# Varying a nanobody against a MOSC domain-containing protein

The target is a MOSC domain-containing protein.

Target sequence: MALNPDSPLGKLMATLPQTGQVTWIGVRPARDVAMLEVDAAQATTGIGLVGDRYKGGSGKRGITLLQAEHLPVIAALAGQAALAPATLRRNLVVVGIPLIALKGRRFRIGEVELEGTDPCDPCSRMEEALGPGGYNAMRGHGGLCARILRGGVLRIGDTVQAL

Starting nanobody, numbered sequentially along the chain: QLQLQESGPGLVKPSETLSLTCTVSGGSDKYDLALVGWIRQPPGKGLEWIGHIFSNGNTSYNPSLENRVTISVDTSKNQFSLKLSSVTAADTAVYYCARMRYISYYEVGFRVRGQGTLVTVSS

A model of the two together, with the target as the first chain:
């Protein structure tokens, strides 16, 4: 990140008084298999979640987070009344803190420490999951990927806050 | 297999407090109480969500009941409870405790539900 933290934009982006809460956790046991909804998941430093199939080499996508408030937005744009959290295949659903502000920033979920890396762009399979136009309905609302800096147990109800 | 059992008085007088306890057993990990709550079914009507609580104490209540409802959790006893104050005949229902889950952003359902206990509000 090349943003000067003392610049006007840097100060705006650093202002994050909100705290969030984990409302849903899921892991993907295998390719093309439905997500397994869990109450807690073990996060392994630098790797990912125990039980999740995705083990990226860099760890930049070790955990994927979805903005809970975006669920009704995506549903509305896809012409649906509501979306189940599992449909979008992200590991965590988080309410109350703008996840985009965590990009490039360290944050804590309970005792687990993370760093926001990249936006989680939807894949082409979202057209199947959401119907025609579903990929674009999710674009810009796909959530945040994060690297695990210090592992531990993630639990439904855990507080999410910037460090 | 996770099991939930309601307990408490089946008869409550109007204006008093309805108090129920749910005991959770048969679970395989420490997170059996991660998200738990209460639902009720008045006679001849559908299920009504009362509220839920995360194991860390954060609660969410049905707005129509929120001034009268308290849900609490006791992780040491693997129990959680419902108190509904100032009851009237309209609060007569089968009450279920449940292990809850979010179905969507706005909608909460249950993973596992107790068998239910009838509570009658009558003088």
């Amino acid at each position: 990140m090349a943003l000067n933290p003392d610049s006007p934009l840097g100060k705006l982006m650093a202002t994050l008084p909100q705290t969030g809460q984990v409302t849903w956790i899921g892991v993907r046991p295998a390719r093309d298999v439905a997500m397994l909804e869990v109450d807690a998941a073990q996060a392994t430093t630098g790797i990912g979640l125990v039980g999740d199939r995705y083990k990226g080499g860099s760890g930049k996508r070790g955990i994927t987070l979805l903005q809970a408030e975006h669920l009704p937005v995506i549903a509305a744009l896809a012409g649906q009344a509501a979306l189940a959290p599992a449909t979008l295949r992200r590991n965590l659903v988080v309410v109350g803190i703008p996840l985009i502000a965590l990009k490039g920033r360290r944050f804590r979920i309970g005792e687990v420490e993370l760093e926001g890396t990249d936006p989680c762009d939807p894949c082409s399979r979202m057209e199947e999951a959401l119907g025609p136009g579903g990929y674009n309905a999710m674009r810009g609302h796909g959530g945040l990927c994060a690297r695990i800096l210090r592992g531990g147990v993630l639990r439904i109800g855990d507080t999410v806050q910037a460090l | 297999q996770l099991q939930l059992q309601e307990s408490g008085p089946g008869l409550v007088k109007p204006s008093e407090t309805l108090s129920l306890t749910c005991t959770v057993s048969g679970g395989s990990d420490k997170y059996d109480l991660a998200l738990v709550g209460w639902i009720r079914q008045p006679p001849g009507k559908g299920l009504e969500w009362i509220g839920h609580i995360f194991s860390n104490g954060n609660t969410s209540y049905n707005p129509s009941l929120e001034n009268r409802v308290t849900i609490s959790v006791d992780t040491s006893k693997n129990q959680f409870s419902l108190k509904l104050s100032s009851v009237t005949a309209a609060d007569t229902a089968v009450y279920y405790c449940a292990r809850m889950r979010y179905i969507s952003y706005y909608e909460v359902g249950f993973r596992v539900r107790g068998q239910g206990t009838l509570v009658t509000v009558s003088s």

Every structure and binding change described here is computed, and none is measured.

## S55D

What happens when the binder's Ser55, in CDR2, becomes aspartate? S55D is predicted to strengthen binding and becomes the current lead. Serine has no lasting contact with the target, whereas the negatively charged aspartate forms a salt bridge with target Arg155, the likely source of the gain. The binder's Ala34 also settles against target Ile156.

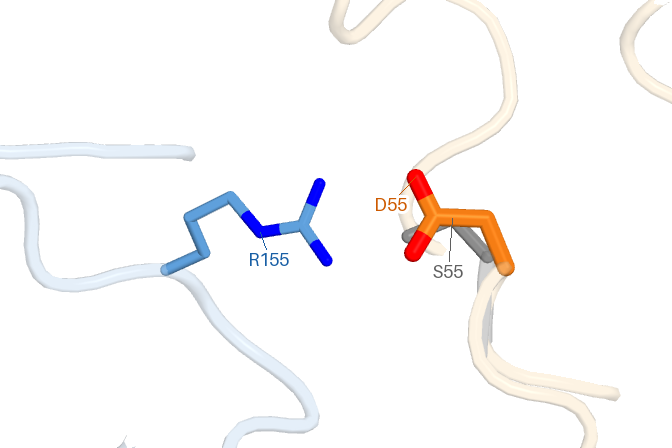
S55D beside target Arg155, with the old side chain in gray, the new one in orange and the target in blue. Only one of the repeated predictions is pictured each time, with dashes for its possible hydrogen bonds; the description keeps to bonds found in a majority of the models.

## Y105I

How does isoleucine compare with the binder's Tyr105 in CDR3? Y105I weakens predicted binding and is dropped. Tyrosine lies against the target's helical residues Ala68, Glu69, Leu71 and Pro72, and isoleucine trades Leu71 for Val95. Binder Asn58 and Tyr106 also lose their packing, so the cost may be spread out.

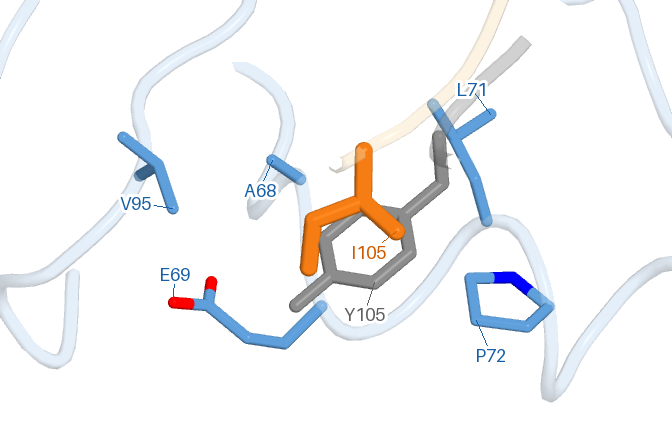
Y105I among target Ala68, Glu69, Leu71, Pro72 and Val95.

## I103P

What does proline do at the binder's Ile103? I103P is predicted to weaken binding sharply, with no reliable bound arrangement. Isoleucine only grazes target Leu83, Ala84 and Pro85, so there is little contact to lose. Proline restricts the backbone and may distort CDR3.

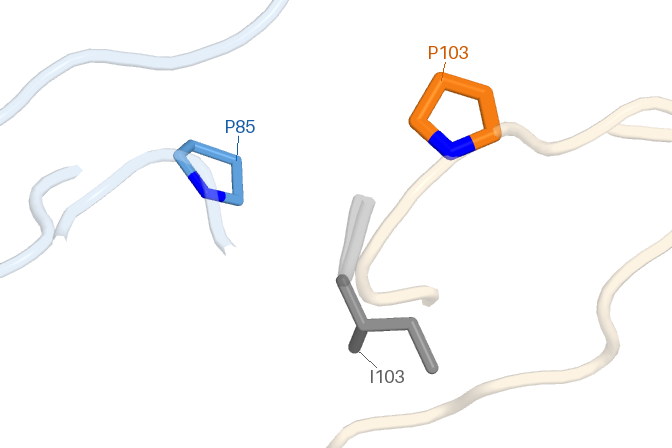
I103P laid onto the current lead's pose, near target Pro85.

## R99S

And if Arg99 in CDR3 becomes serine? With R99S, modelled binding is far weaker and the nanobody cannot be placed with confidence. Arginine makes a salt bridge with Asp39 in a target loop, and short, neutral serine presumably cannot replace it.

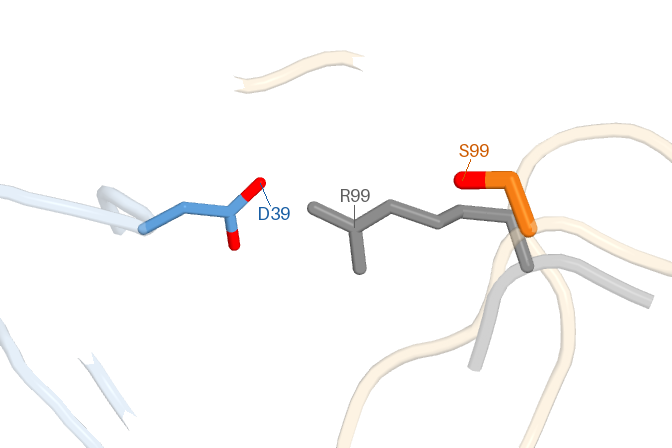
R99S next to target Asp39.

## R101S and I103W

What comes of pairing R101S with I103W in CDR3? Together they greatly weaken predicted binding, leaving the pose uncertain. The binder's Arg101 rests against target Glu37 and pairs with its charge. Serine gives up that charge, while tryptophan adds bulk near target Pro85. Either could be responsible.

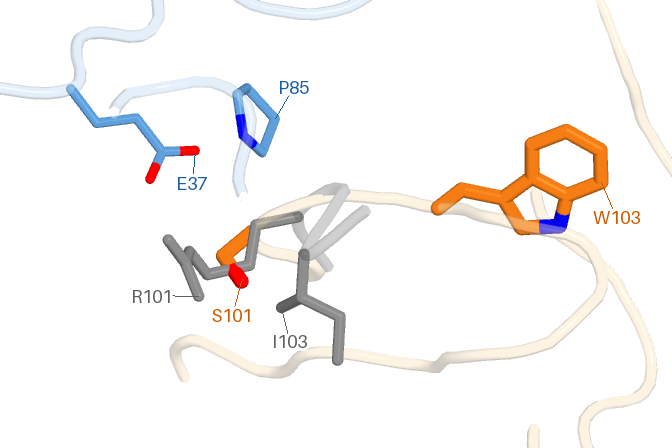
R101S and I103W laid onto the current lead's pose, with target Glu37 and Pro85.

## R101K

Is lysine equivalent to the binder's Arg101? R101K is predicted to weaken binding, so arginine stays. Lysine keeps the salt bridge to target Glu37 but loses the packing against it, which suggests that arginine's broad, flat tip offers more than charge. A new hydrogen bond from binder Asn58 to the backbone of target Gly157 does not make up the difference.

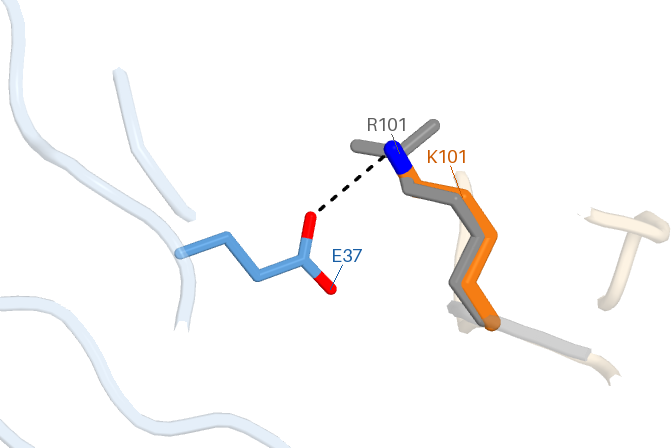
R101K beside target Glu37.

## F54T and N58T

How do two threonines fare in CDR2? F54T with N58T weakens computed binding severely, and no convincing complex emerges. In the current lead, Phe54 covers target Gln21, Thr23, Ile156 and Gly157, while Asn58 leans on Gln21. Losing the large ring is a plausible cause, though this step cannot separate the mutations.

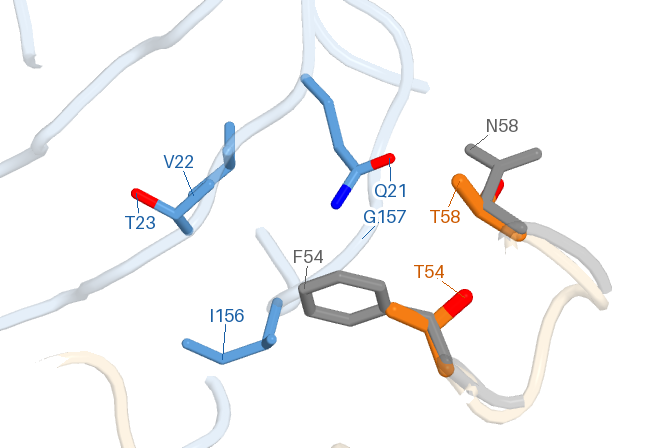
F54T and N58T with target Gln21, Val22, Thr23, Ile156 and Gly157.

## S104G

What if Ser104 in CDR3 becomes glycine? S104G strengthens predicted binding and joins S55D in the current lead. Both residues merely brush the target near Leu83 and Pro85. Elsewhere, binder Tyr105 gains contact with target Val95, while binder Asn58 and Tyr106 lose their packing. Glycine's flexibility may let the loop settle more comfortably, but the contacts give no clear explanation.

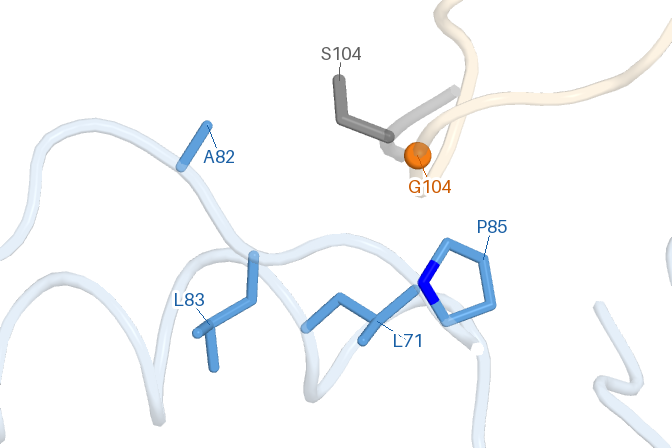
S104G near target Leu71, Ala82, Leu83 and Pro85.

## T59P and Y105A

What follows from T59P in CDR2 together with Y105A in CDR3? The pair is predicted to strengthen binding, and both are carried forward. Binder position 59 makes no stable target contact before or after. At 105, tyrosine's contacts with target Ala68, Glu69, Pro72 and Val95 give way to alanine resting on Leu71. Proline might steady CDR2, or a small side chain might suit the helical surface, but neither mutation can be credited alone.

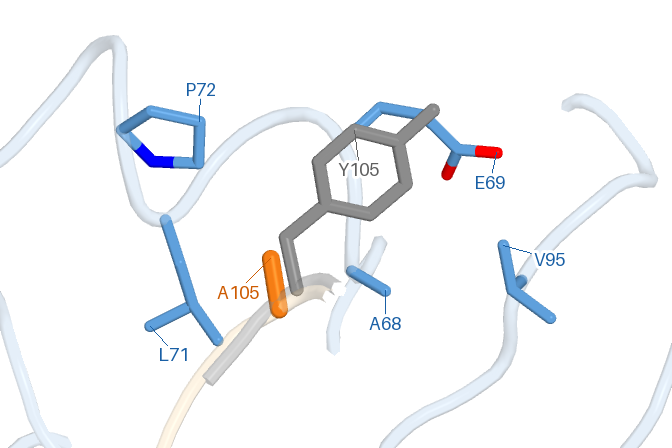
Y105A among target Ala68, Glu69, Leu71, Pro72 and Val95.

## Y106I

How does the binder respond to isoleucine at Tyr106? Y106I weakens modelled binding and is set aside. Tyrosine only skims target Glu69 and Val95, and isoleucine holds no steady contact. Binder Arg111 even gains a salt bridge to target Glu37, so the contacts explain this loss poorly.

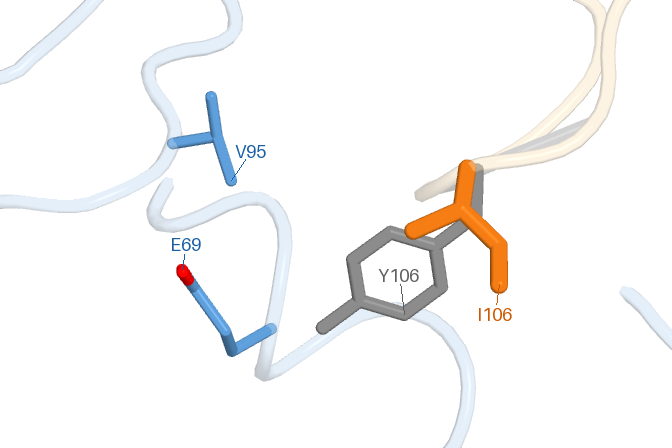
Y106I near target Glu69 and Val95.

## Y102N and R111H

What about Y102N and R111H, both in CDR3? Predicted binding becomes much weaker, with no dependable pose. The binder's Tyr102 sits against Thr23 on a target strand, and its Arg111 forms a salt bridge with target Asp39. Asparagine offers less surface and histidine is mostly uncharged, so both interactions may suffer.

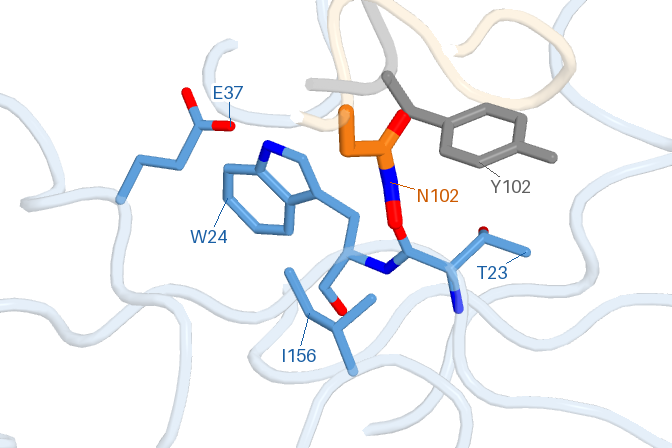
Y102N with target Thr23, Trp24, Glu37 and Ile156.

## F54I

What does isoleucine do in place of the binder's Phe54? F54I is predicted to weaken binding drastically, and the complex is no longer confidently modelled. This time position 54 changes alone. Isoleucine is still hydrophobic, so the target patch of Gln21, Thr23, Ile156 and Gly157 appears to need the ring's size or flatness.

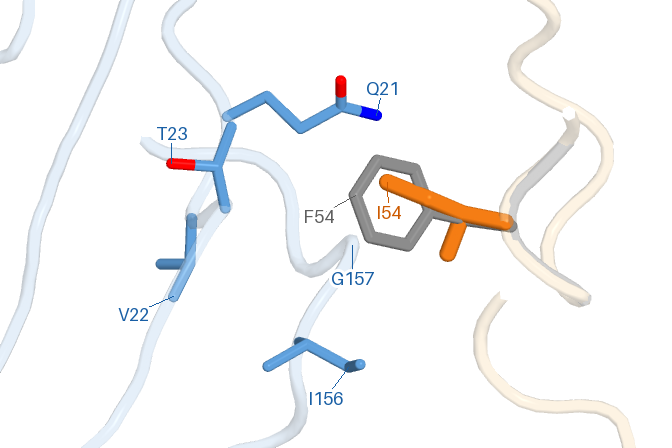
F54I laid onto the current lead's pose, with target Gln21, Val22, Thr23, Ile156 and Gly157.

## R101L and R111Y

How do R101L and R111Y behave together? They weaken computed binding by a wide margin and leave the nanobody's placement unresolved. The two binder arginines pair with target Glu37 and Asp39, respectively. Neutral replacements probably leave this acidic loop short of partners, although each mutation's share is unknown.

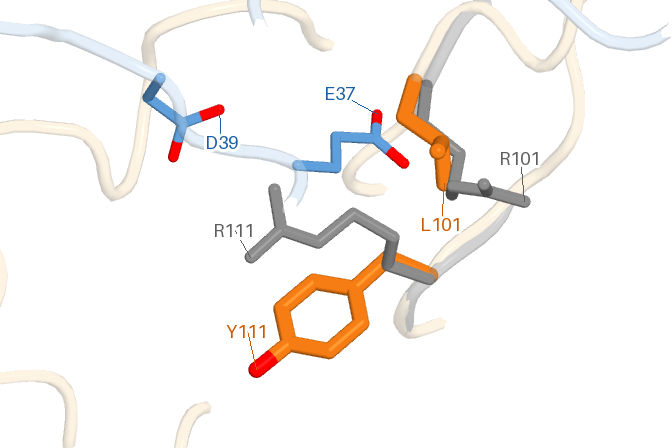
R101L and R111Y laid onto the current lead's pose, with target Glu37 and Asp39.

## N58S and I103V

What is the effect of N58S with I103V? Predicted binding is about unchanged, and the current lead stays. Binder Ser58 hydrogen-bonds to target Gln21, while Val103 grazes the same residues as isoleucine. Binder Ala105 also reaches target Ala68, and Arg111 pairs with target Glu37, yet these additions bring no clear benefit.

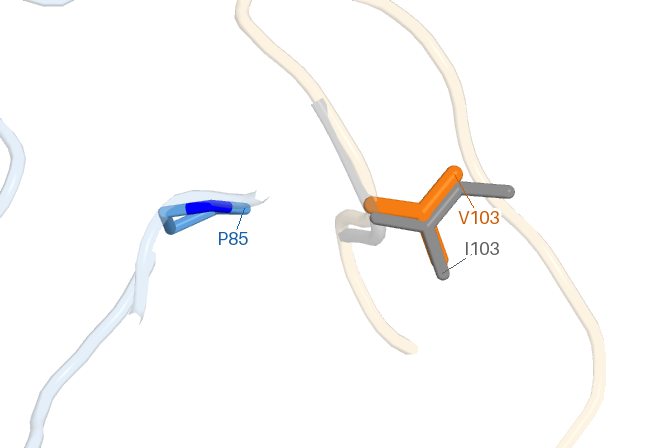
I103V near target Pro85.

## R101G and A105V

Where does combining R101G with A105V take the design? It is expected to weaken binding greatly, and no trustworthy pose is found. Glycine cannot make the salt bridge to target Glu37, and valine adds bulk near target Leu71. The other variants at binder position 101 point toward the lost arginine, but valine may contribute.

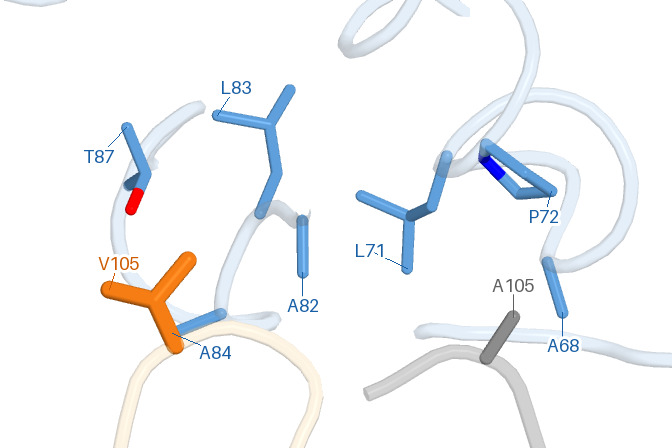
A105V laid onto the current lead's pose, with target residues including Ala68, Leu71 and Pro72.

## What this target wants

The best design of the series carries S55D, T59P, S104G and Y105A, and is predicted to bind far more strongly than the start, with a confidently modelled interface.

Final sequence: QLQLQESGPGLVKPSETLSLTCTVSGGSDKYDLALVGWIRQPPGKGLEWIGHIFDNGNPSYNPSLENRVTISVDTSKNQFSLKLSSVTAADTAVYYCARMRYIGAYEVGFRVRGQGTLVTVSS

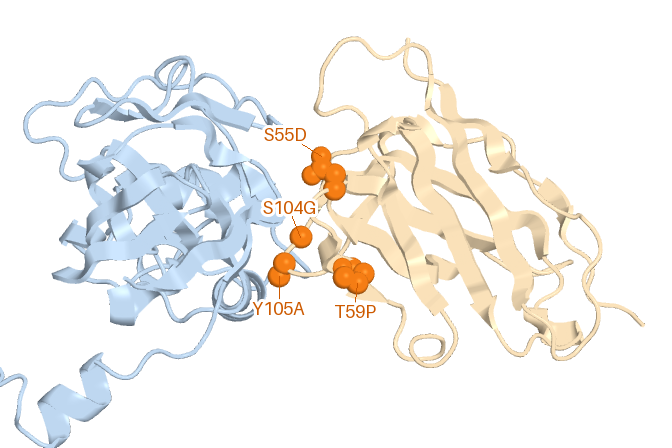
The final complex, with the target in pale blue, the binder in pale orange and side chains that differ from the start as orange spheres.

The predictions favor matched charges: binder Arg99 and Arg111 against target Asp39, Arg101 against Glu37, and Asp55 against Arg155. They also favor an aromatic ring at binder position 54. Around these, binder Tyr31 lies against target Asp39, Ala40 and Arg155, Ala34 against Asp39 and Ile156, and Tyr102 against Thr23, while Asn56 hydrogen-bonds to the Gly157 backbone.

Near the target's helical patch, the preferred binder has Gly104, Tyr106 and Ala105, the last tested only alongside Pro59. The predictions argue against replacing the interface arginines, even with lysine at 101, against swapping Phe54 for a smaller branched residue, and against proline at 103 or isoleucine at 105 or 106.